A binder for this site on a Bacteroides leucine-rich repeat protein has to cover nonpolar side chains from helices and strands while accommodating the charged residues among them. Burying a greasy surface is favorable, but stripping water from a charge or a backbone group is costly unless a new partner takes its place.

The target sequence: MYITETGTIGSCAFSNCTNLESIHIADRWNTVTFIMDYAFENCVKLSSITIPACSKVWGEAFVGCIGMKEIHLKWGYLNSSDLGFLYRLNKDCKIFIPRGHLGTYMKYWTDIDRLVEE

The starting binder, a nanobody: QVQLQESGGGLVQAGGSLKLSCTASGLIFSDYSMGWFRQIARKKREFVASISASRGITNYLDSVKGRFIISRDDAKNTLYLQMNSLKPEDTAVYYCAAVPTPGSSRRTPYTSYWGQGTQVTVSS

Structure prediction before any mutation:
Amino acid sequence: MYITETGTIGSCAFSNCTNLESIHIADRWNTVTFIMDYAFENCVKLSSITIPACSKVWGEAFVGCIGMKEIHLKWGYLNSSDLGFLYRLNKDCKIFIPRGHLGTYMKYWTDIDRLVEE
Amino acid sequence: QVQLQESGGGLVQAGGSLKLSCTASGLIFSDYSMGWFRQIARKKREFVASISASRGITNYLDSVKGRFIISRDDAKNTLYLQMNSLKPEDTAVYYCAAVPTPGSSRRTPYTSYWGQGTQVTVSS
Repeated sequence: MYITETGTIGSCAFSNCTNLESIHIADRWNTVTFIMDYAFENCVKLSSITIPACSKVWGEAFVGCIGMKEIHLKWGYLNSSDLGFLYRLNKDCKIFIPRGHLGTYMKYWTDIDRLVEE
Repeated sequence: QVQLQESGGGLVQAGGSLKLSCTASGLIFSDYSMGWFRQIARKKREFVASISASRGITNYLDSVKGRFIISRDDAKNTLYLQMNSLKPEDTAVYYCAAVPTPGSSRRTPYTSYWGQGTQVTVSS
């Protein structure tokens, strides 16, 4: 199990890390964590990840994450473009959203079969 | 069998009011955050309002804020939408939705549910 703290996960940072099973991305209180395109490309054993509250995820960040079952979002604020990366994940991947923020997400994401409020 | 059944739709003149109800069966109602969606003819279903399972936190589509009031009665397994100052643009089929919010001591399936819909028609 690999755990890392970073403010930016650059393009291809964990590309083809096919044995990566878990990663911890630390919350940062006064800066934005960026998860760039292909950062987790083909992380086929990565089944769950938590996206920190102050972050932005590029649309191709998780391409090839065929084993992803759970995405845990901490975002209390978002716009329509922020959810684009979720379309690259399998339909059975559940999207966990912060308690009390269901309406925030449902404005932009109508596939409620994938949503779980935590 | 989980069922969500909407009622209270109908024909109303612009400026009027309606109260929709959604009664849930076959689920632990307090484990679900609830929402209302609407579908205007030939358009995609759009979010209207939501209310969280535990704290009653509400969210609204901007165009309905101040006119619509969502509420829930967990003892009756019922979700409500009070719709005031109705406009012709509010004409739609209104759908109830349930999204799982698992409690720490409960095992709620990660399955969401839709109701069958109730027609609201606002005449000018």

All structures and changes in binding described here come from computational prediction, with nothing measured at the bench. Residues are numbered sequentially along each chain, without an antibody scheme. Each round makes a substitution in the reference, the best design so far.

Does S33R, in CDR1, affect how the nanobody binds? It seems to: predicted binding weakens greatly. The binder's Ser33 hydrogen-bonds to target Glu117, whereas the arginine variant cannot be placed reliably. Arginine might look like a natural partner for glutamate, but it probably lacks room here. The starting design remains the reference.

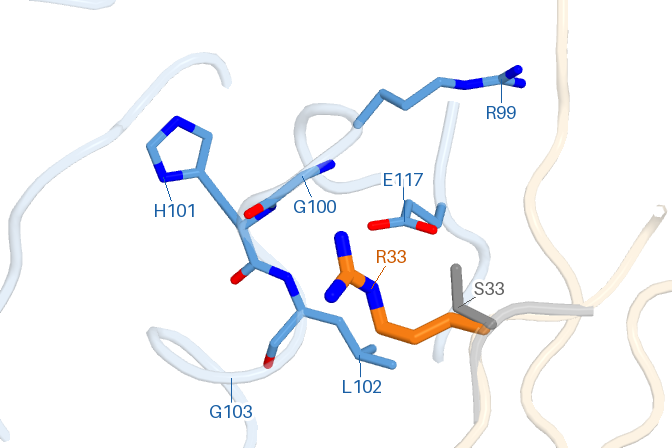
S33R laid onto the earlier pose, with the old side chain gray, the new one orange and target residues, including Leu102 and Glu117, blue. Here and below, any dashes link polar atoms that lie close in one sampled model; a bond that most other predictions lack is treated as absent in the text.

Does Y110F, in CDR3, improve binding, or is it a liability? Neither; it is predicted to be neutral. Both rings lie against target Lys94, Phe96 and Val116, and the backbone keeps its hydrogen bond to that lysine, so the hydroxyl appears dispensable. Binder Thr101 gains a bond to the backbone of target Glu117, without evident benefit. Tyrosine stays.

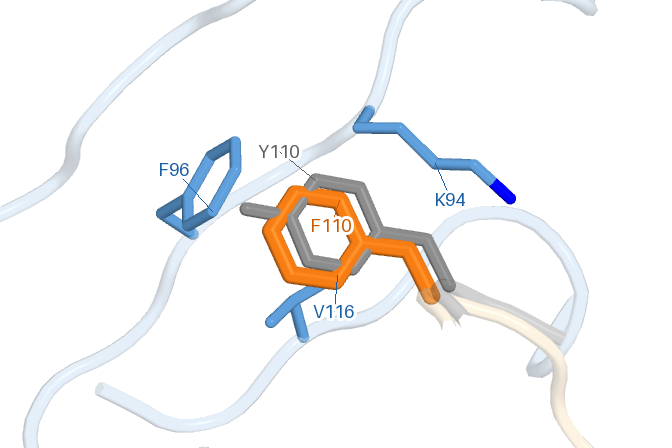
Y110F beside target Lys94, Phe96 and Val116.

Is S112R, in CDR3, deleterious to binding? Yes, severely so in the prediction. Binder Ser112 rests against target Ile112 and hydrogen-bonds to its backbone. With arginine, no trustworthy complex emerges, suggesting that a long side chain cannot fill this close-range role. Serine is retained.

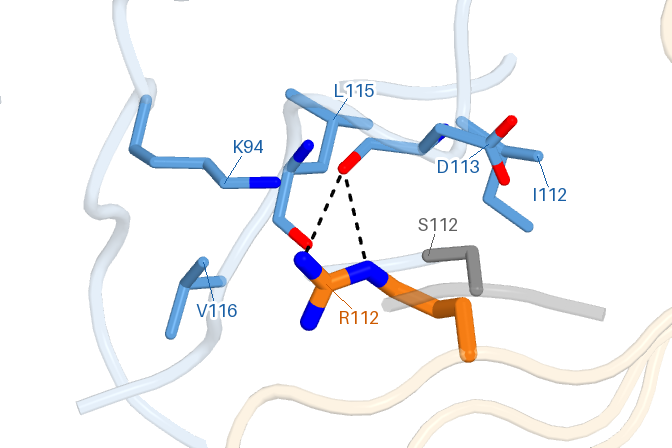
S112R with target Ile112, Asp113 and Leu115.

Is N59A, in CDR2, expected to increase affinity? Yes, an increase is expected. Alanine touches target Gly103 just as asparagine does, and binder Thr101 gains a hydrogen bond to the backbone of target Glu117. A methyl group may be cheaper to bury against the helix than a polar amide. N59A enters the reference.

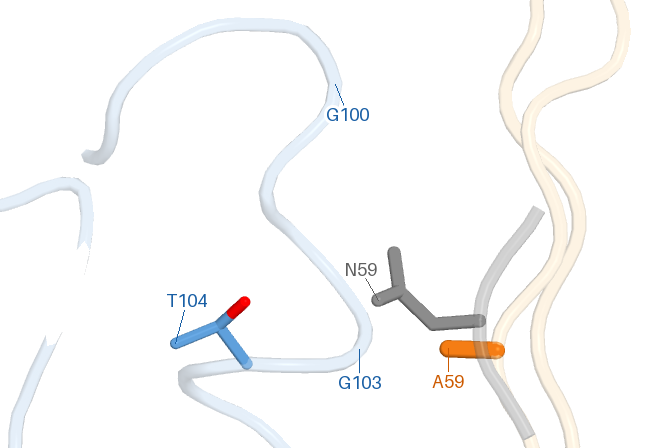
N59A near target Gly100, Gly103 and Thr104.

Is the Y110P variant predicted to bind more strongly? No, it is predicted to bind far more weakly. The tyrosine covers target Lys94, Phe96 and Val116, while the proline variant has no dependable placement. Since phenylalanine is tolerated, the likely cause is loss of the aromatic ring, proline's constraint on the backbone, or both. The reference stands.

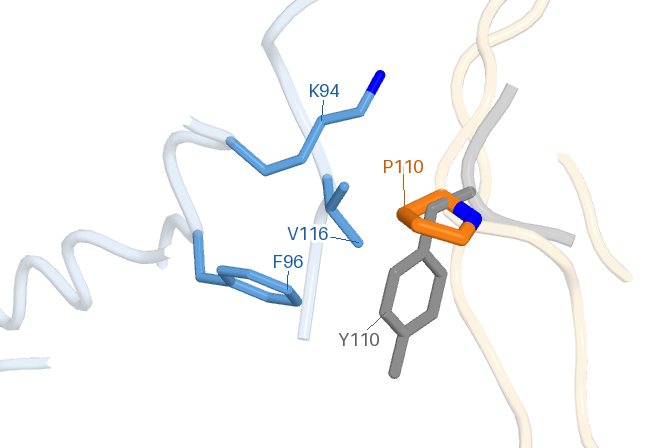
Y110P with target Lys94, Phe96 and Val116.

What does S33G do to binding? It greatly enhances predicted binding. Glycine gives up serine's hydrogen bond to target Glu117 and only grazes that residue and target Leu102. Binder Thr101 also loses its bond to the glutamate's backbone, but binder Ser50 now meets the leucine. Removing the side chain may let the surfaces settle together, repaying the lost bonds. S33G is carried forward.

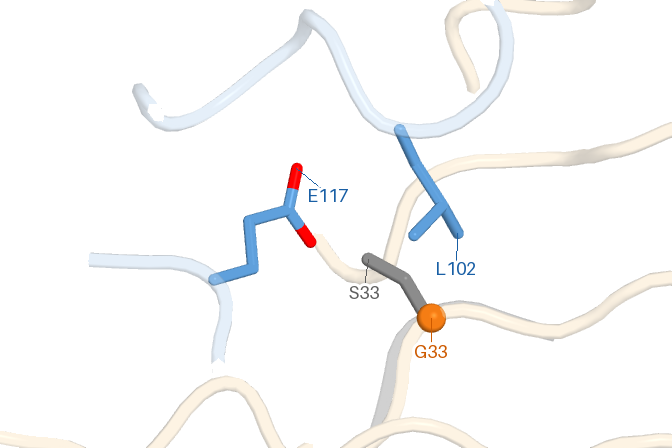
S33G beside target Leu102 and Glu117.

Does T101F, in CDR3, affect binding? It doesn't appear to in the prediction. Phenylalanine keeps threonine's contacts with target Arg99 and Glu117 and reaches target Glu118, but cannot make the side-chain hydrogen bond to Glu117. Binder Ile57 also picks up target Gly100. The gains and the loss may cancel, and threonine stays.

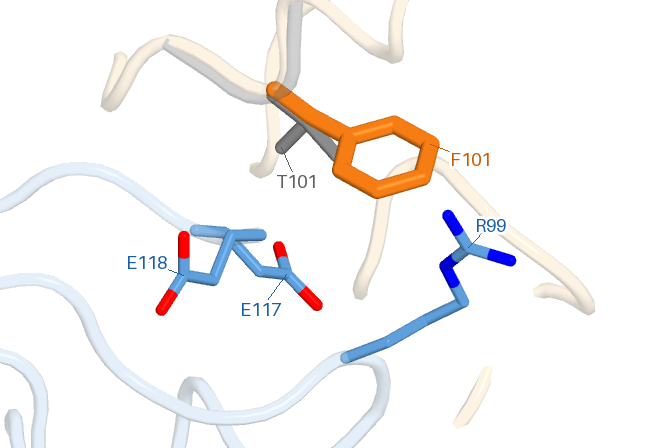
T101F with target Arg99, Glu117 and Glu118.

Does S112R improve binding in a reference carrying N59A and S33G, or is it a liability? It is a major predicted liability. In place of serine's close, hydrogen-bonded fit to target Ile112, there is again no reliable complex. The changes elsewhere apparently make no room for arginine, and it is dropped.

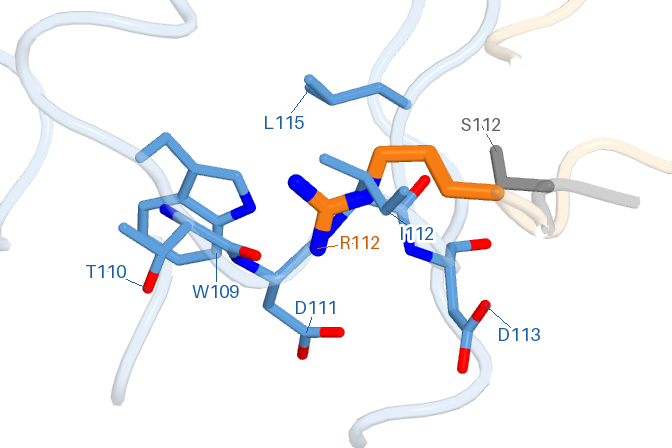
S112R laid onto the earlier pose, near target Thr110, Ile112 and Asp113.

Is G33Q deleterious to binding? Yes, the computed loss is large. Glycine lightly brushes target Leu102 and Glu117, and the glutamine variant finds no convincing position. With glycine ahead of serine, and both glutamine and arginine faring badly, size seems to matter more here than hydrogen-bonding ability. Glycine remains.

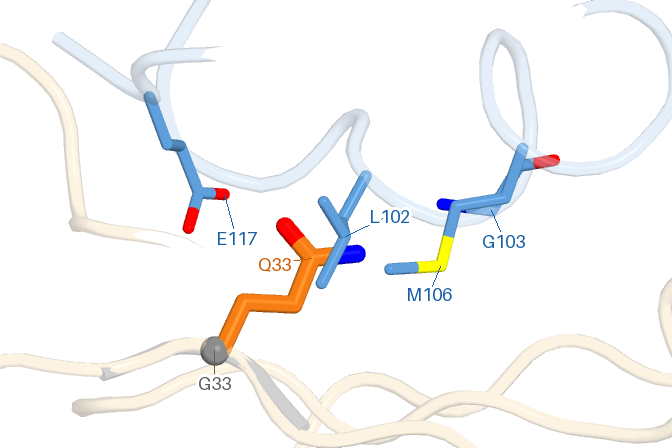
G33Q laid onto the earlier pose, near target Leu102, Met106 and Glu117.

Is A97L, at the base of CDR3, expected to increase affinity? No; a large decrease is expected. Leucine presses on target Ile112, which alanine hardly reaches, and binder Trp114 gains a hydrogen bond to target Asp113. However, that isoleucine loses its contact with binder Val99 and its bond from binder Ser112, while binder Phe37 leaves target Thr110. The added bulk seems to displace its neighbors, so alanine stays.

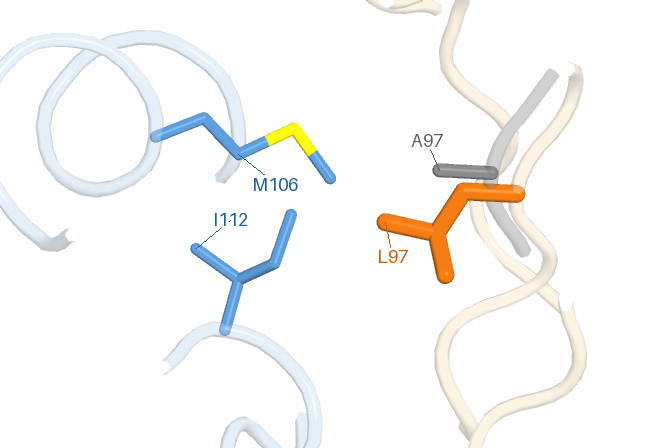
A97L beside target Met106 and Ile112.

Is the S50T variant, altered in CDR2, predicted to bind more strongly? No, it is predicted to bind much more weakly. Threonine still contacts target Leu102 but lacks serine's hydrogen bond to the backbone of target Gly103, and binder Val99 loses target Met106. The extra methyl may turn the hydroxyl away from its partner. The reference keeps serine.

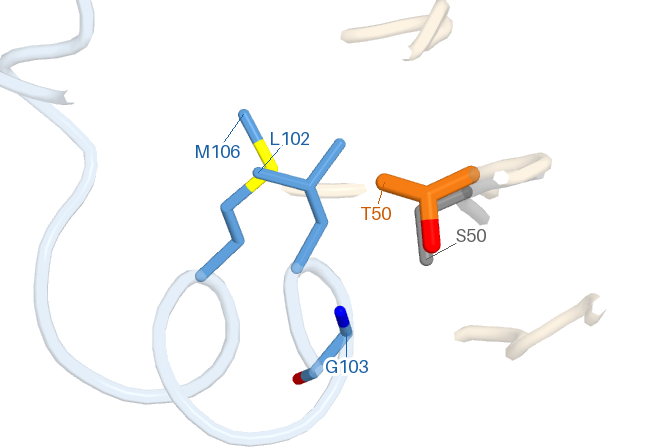
S50T with target Leu102, Gly103 and Met106.

What does S112L do to binding? It sharply impairs predicted binding. Leucine has no hydroxyl to replace serine's bond to the backbone of target Ile112, and the variant's placement is uncertain. Because leucine is uncharged, charge alone is unlikely to explain this position's sensitivity. The substitution is discarded.

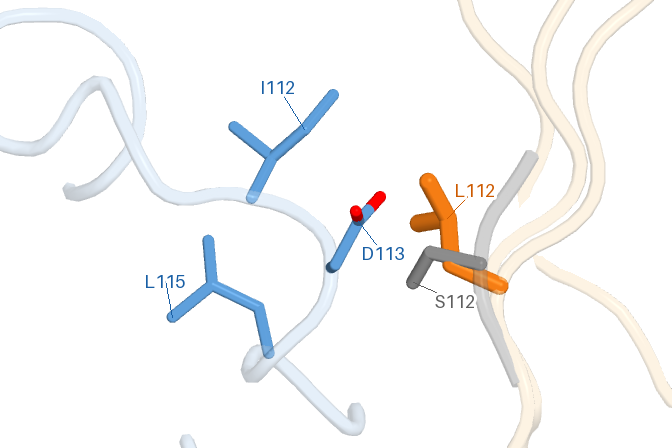
S112L near target Ile112, Asp113 and Leu115.

Does P102R, in CDR3, affect binding? It seems to: predicted binding improves. Arginine keeps proline's backbone hydrogen bond to target Arg99 and trades contact with target Val116 for Phe96 and Glu118. It adds a salt bridge to target Glu118 and a backbone-to-backbone bond with target Glu117, although binder Thr101 loses its bond to the latter. Charge pairing and a better-aligned backbone plausibly both contribute. P102R joins the reference.

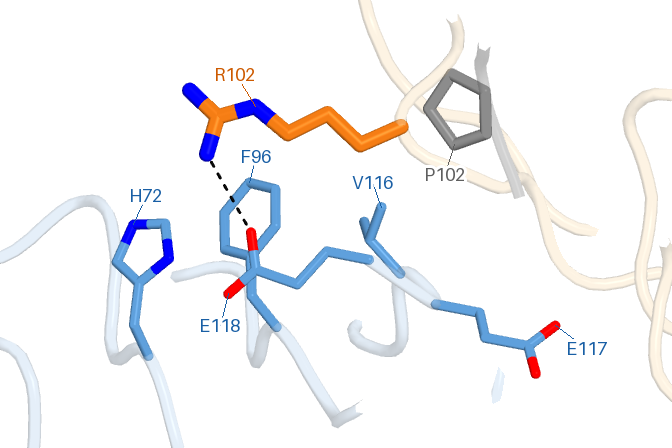
P102R with target Phe96, Val116, Glu117 and Glu118.

Does S50G improve binding, or is it a liability? It is a predicted liability. Serine's contact with target Leu102 and bond to target Gly103 give way to a faint touch on target Met106, from which binder Val99 separates. Binder Ala53 gains a backbone hydrogen bond to target Glu117, and binder Asp62 a salt bridge to target Lys107, but these apparently fall short of compensating. Serine stays.

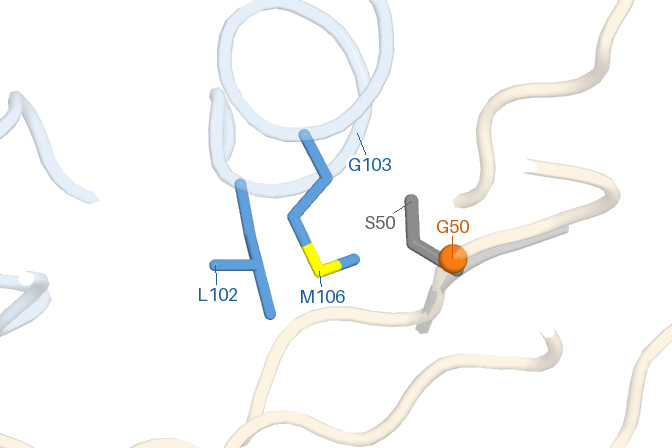
S50G beside target Leu102, Gly103 and Met106.

Is A98V, in CDR3, deleterious to binding? Yes, strongly, as modelled. Alanine scarcely meets target Ile112, yet the valine variant has no credible bound arrangement. The contacts do not explain this, though a branched side chain could disturb the loop's shape. Alanine is kept.

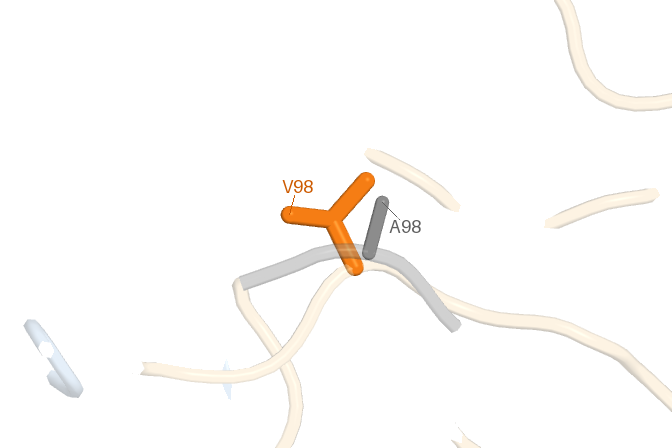
A98V laid onto the earlier pose, with no target residue close enough to draw.

Is A53V, in CDR2, expected to increase affinity? No; essentially no change is expected. Alanine skims target Glu117, and valine only skims that residue and target Arg99, so the position seems peripheral. Binder Ser52 gains a hydrogen bond to the glutamate and binder Ser54 a contact with the arginine, to no clear effect. The reference is unchanged.

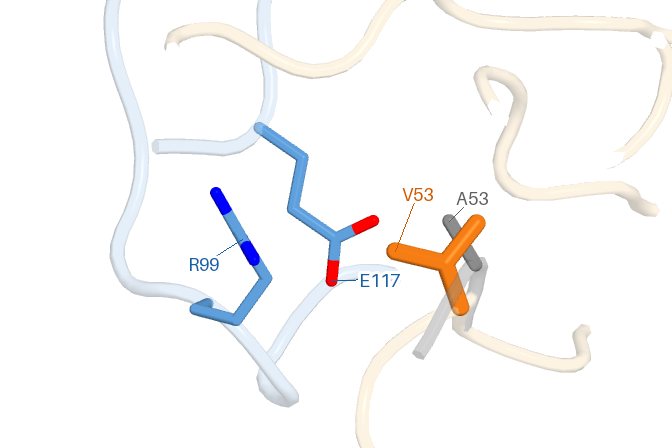
A53V near target Arg99 and Glu117.

Is the S112V variant predicted to bind more strongly? No, weaker binding is predicted. Valine lies against target Ile112 and Asp113 but forfeits serine's hydrogen bond. Binder Trp114 gains a bond to that aspartate, while binder Phe37 loses target Thr110 and binder Val99 loses target Met106 and Ile112. Its compactness may explain why valine costs less than leucine, but it is not adopted.

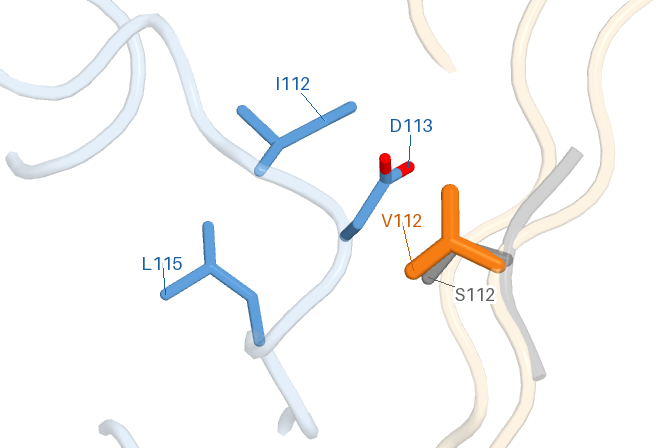
S112V with target Ile112, Asp113 and Leu115.

What does S112K do to binding? It badly impairs predicted binding. Serine's snug contact with target Ile112 is replaced by an unresolved binding arrangement. As with arginine, the nearby target Asp113 apparently cannot make a long, positive side chain worthwhile. Serine remains.

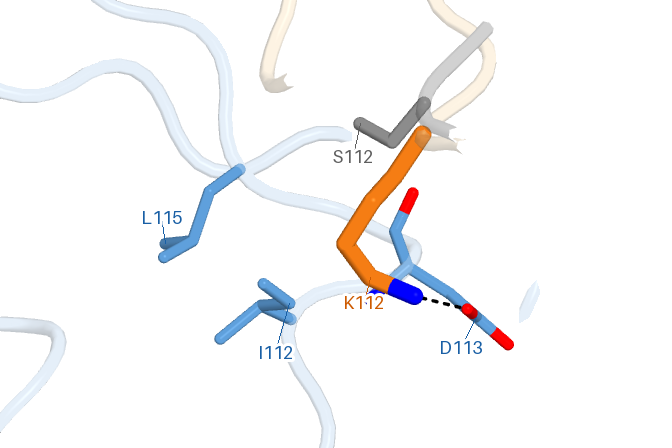
S112K beside target Ile112, Asp113 and Leu115.

The best design combines S33G, N59A and P102R. Its interface is modelled with confidence, and it is predicted to bind far better than the starting nanobody.

Its sequence: QVQLQESGGGLVQAGGSLKLSCTASGLIFSDYGMGWFRQIARKKREFVASISASRGITAYLDSVKGRFIISRDDAKNTLYLQMNSLKPEDTAVYYCAAVPTRGSSRRTPYTSYWGQGTQVTVSS

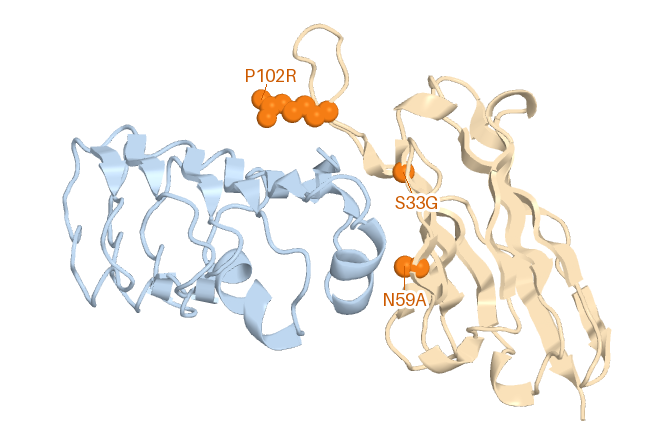
The final complex, with the target pale blue, the binder pale orange and the side chains that differ from the start as orange spheres.

The predictions favor a binder that covers this target's nonpolar surface at close range. Binder Val99 and the framework aromatics Phe37, Phe47 and Trp114 together cover target Leu102, Met106, Ile112 and Leu115, although no round tests those binder positions. Along the target's strands, binder Pro100 pairs backbone to backbone with target Glu117, position 110 is served by either tyrosine or phenylalanine, and arginine at 102 reaches target Glu118.

Around these contacts, the predictions favor small binder residues: glycine at 33, alanine at 59, 97 and 98, and serine at 50 and 112, where a hydroxyl can bond to the target's backbone. Binder positions 53 and 101 accept the larger residues tried, without gain. The changes to avoid are added bulk at binder positions 33, 97 and 98, replacement of either serine, and proline at 110. An opposite charge nearby seems to help only where the side chain has room to reach it.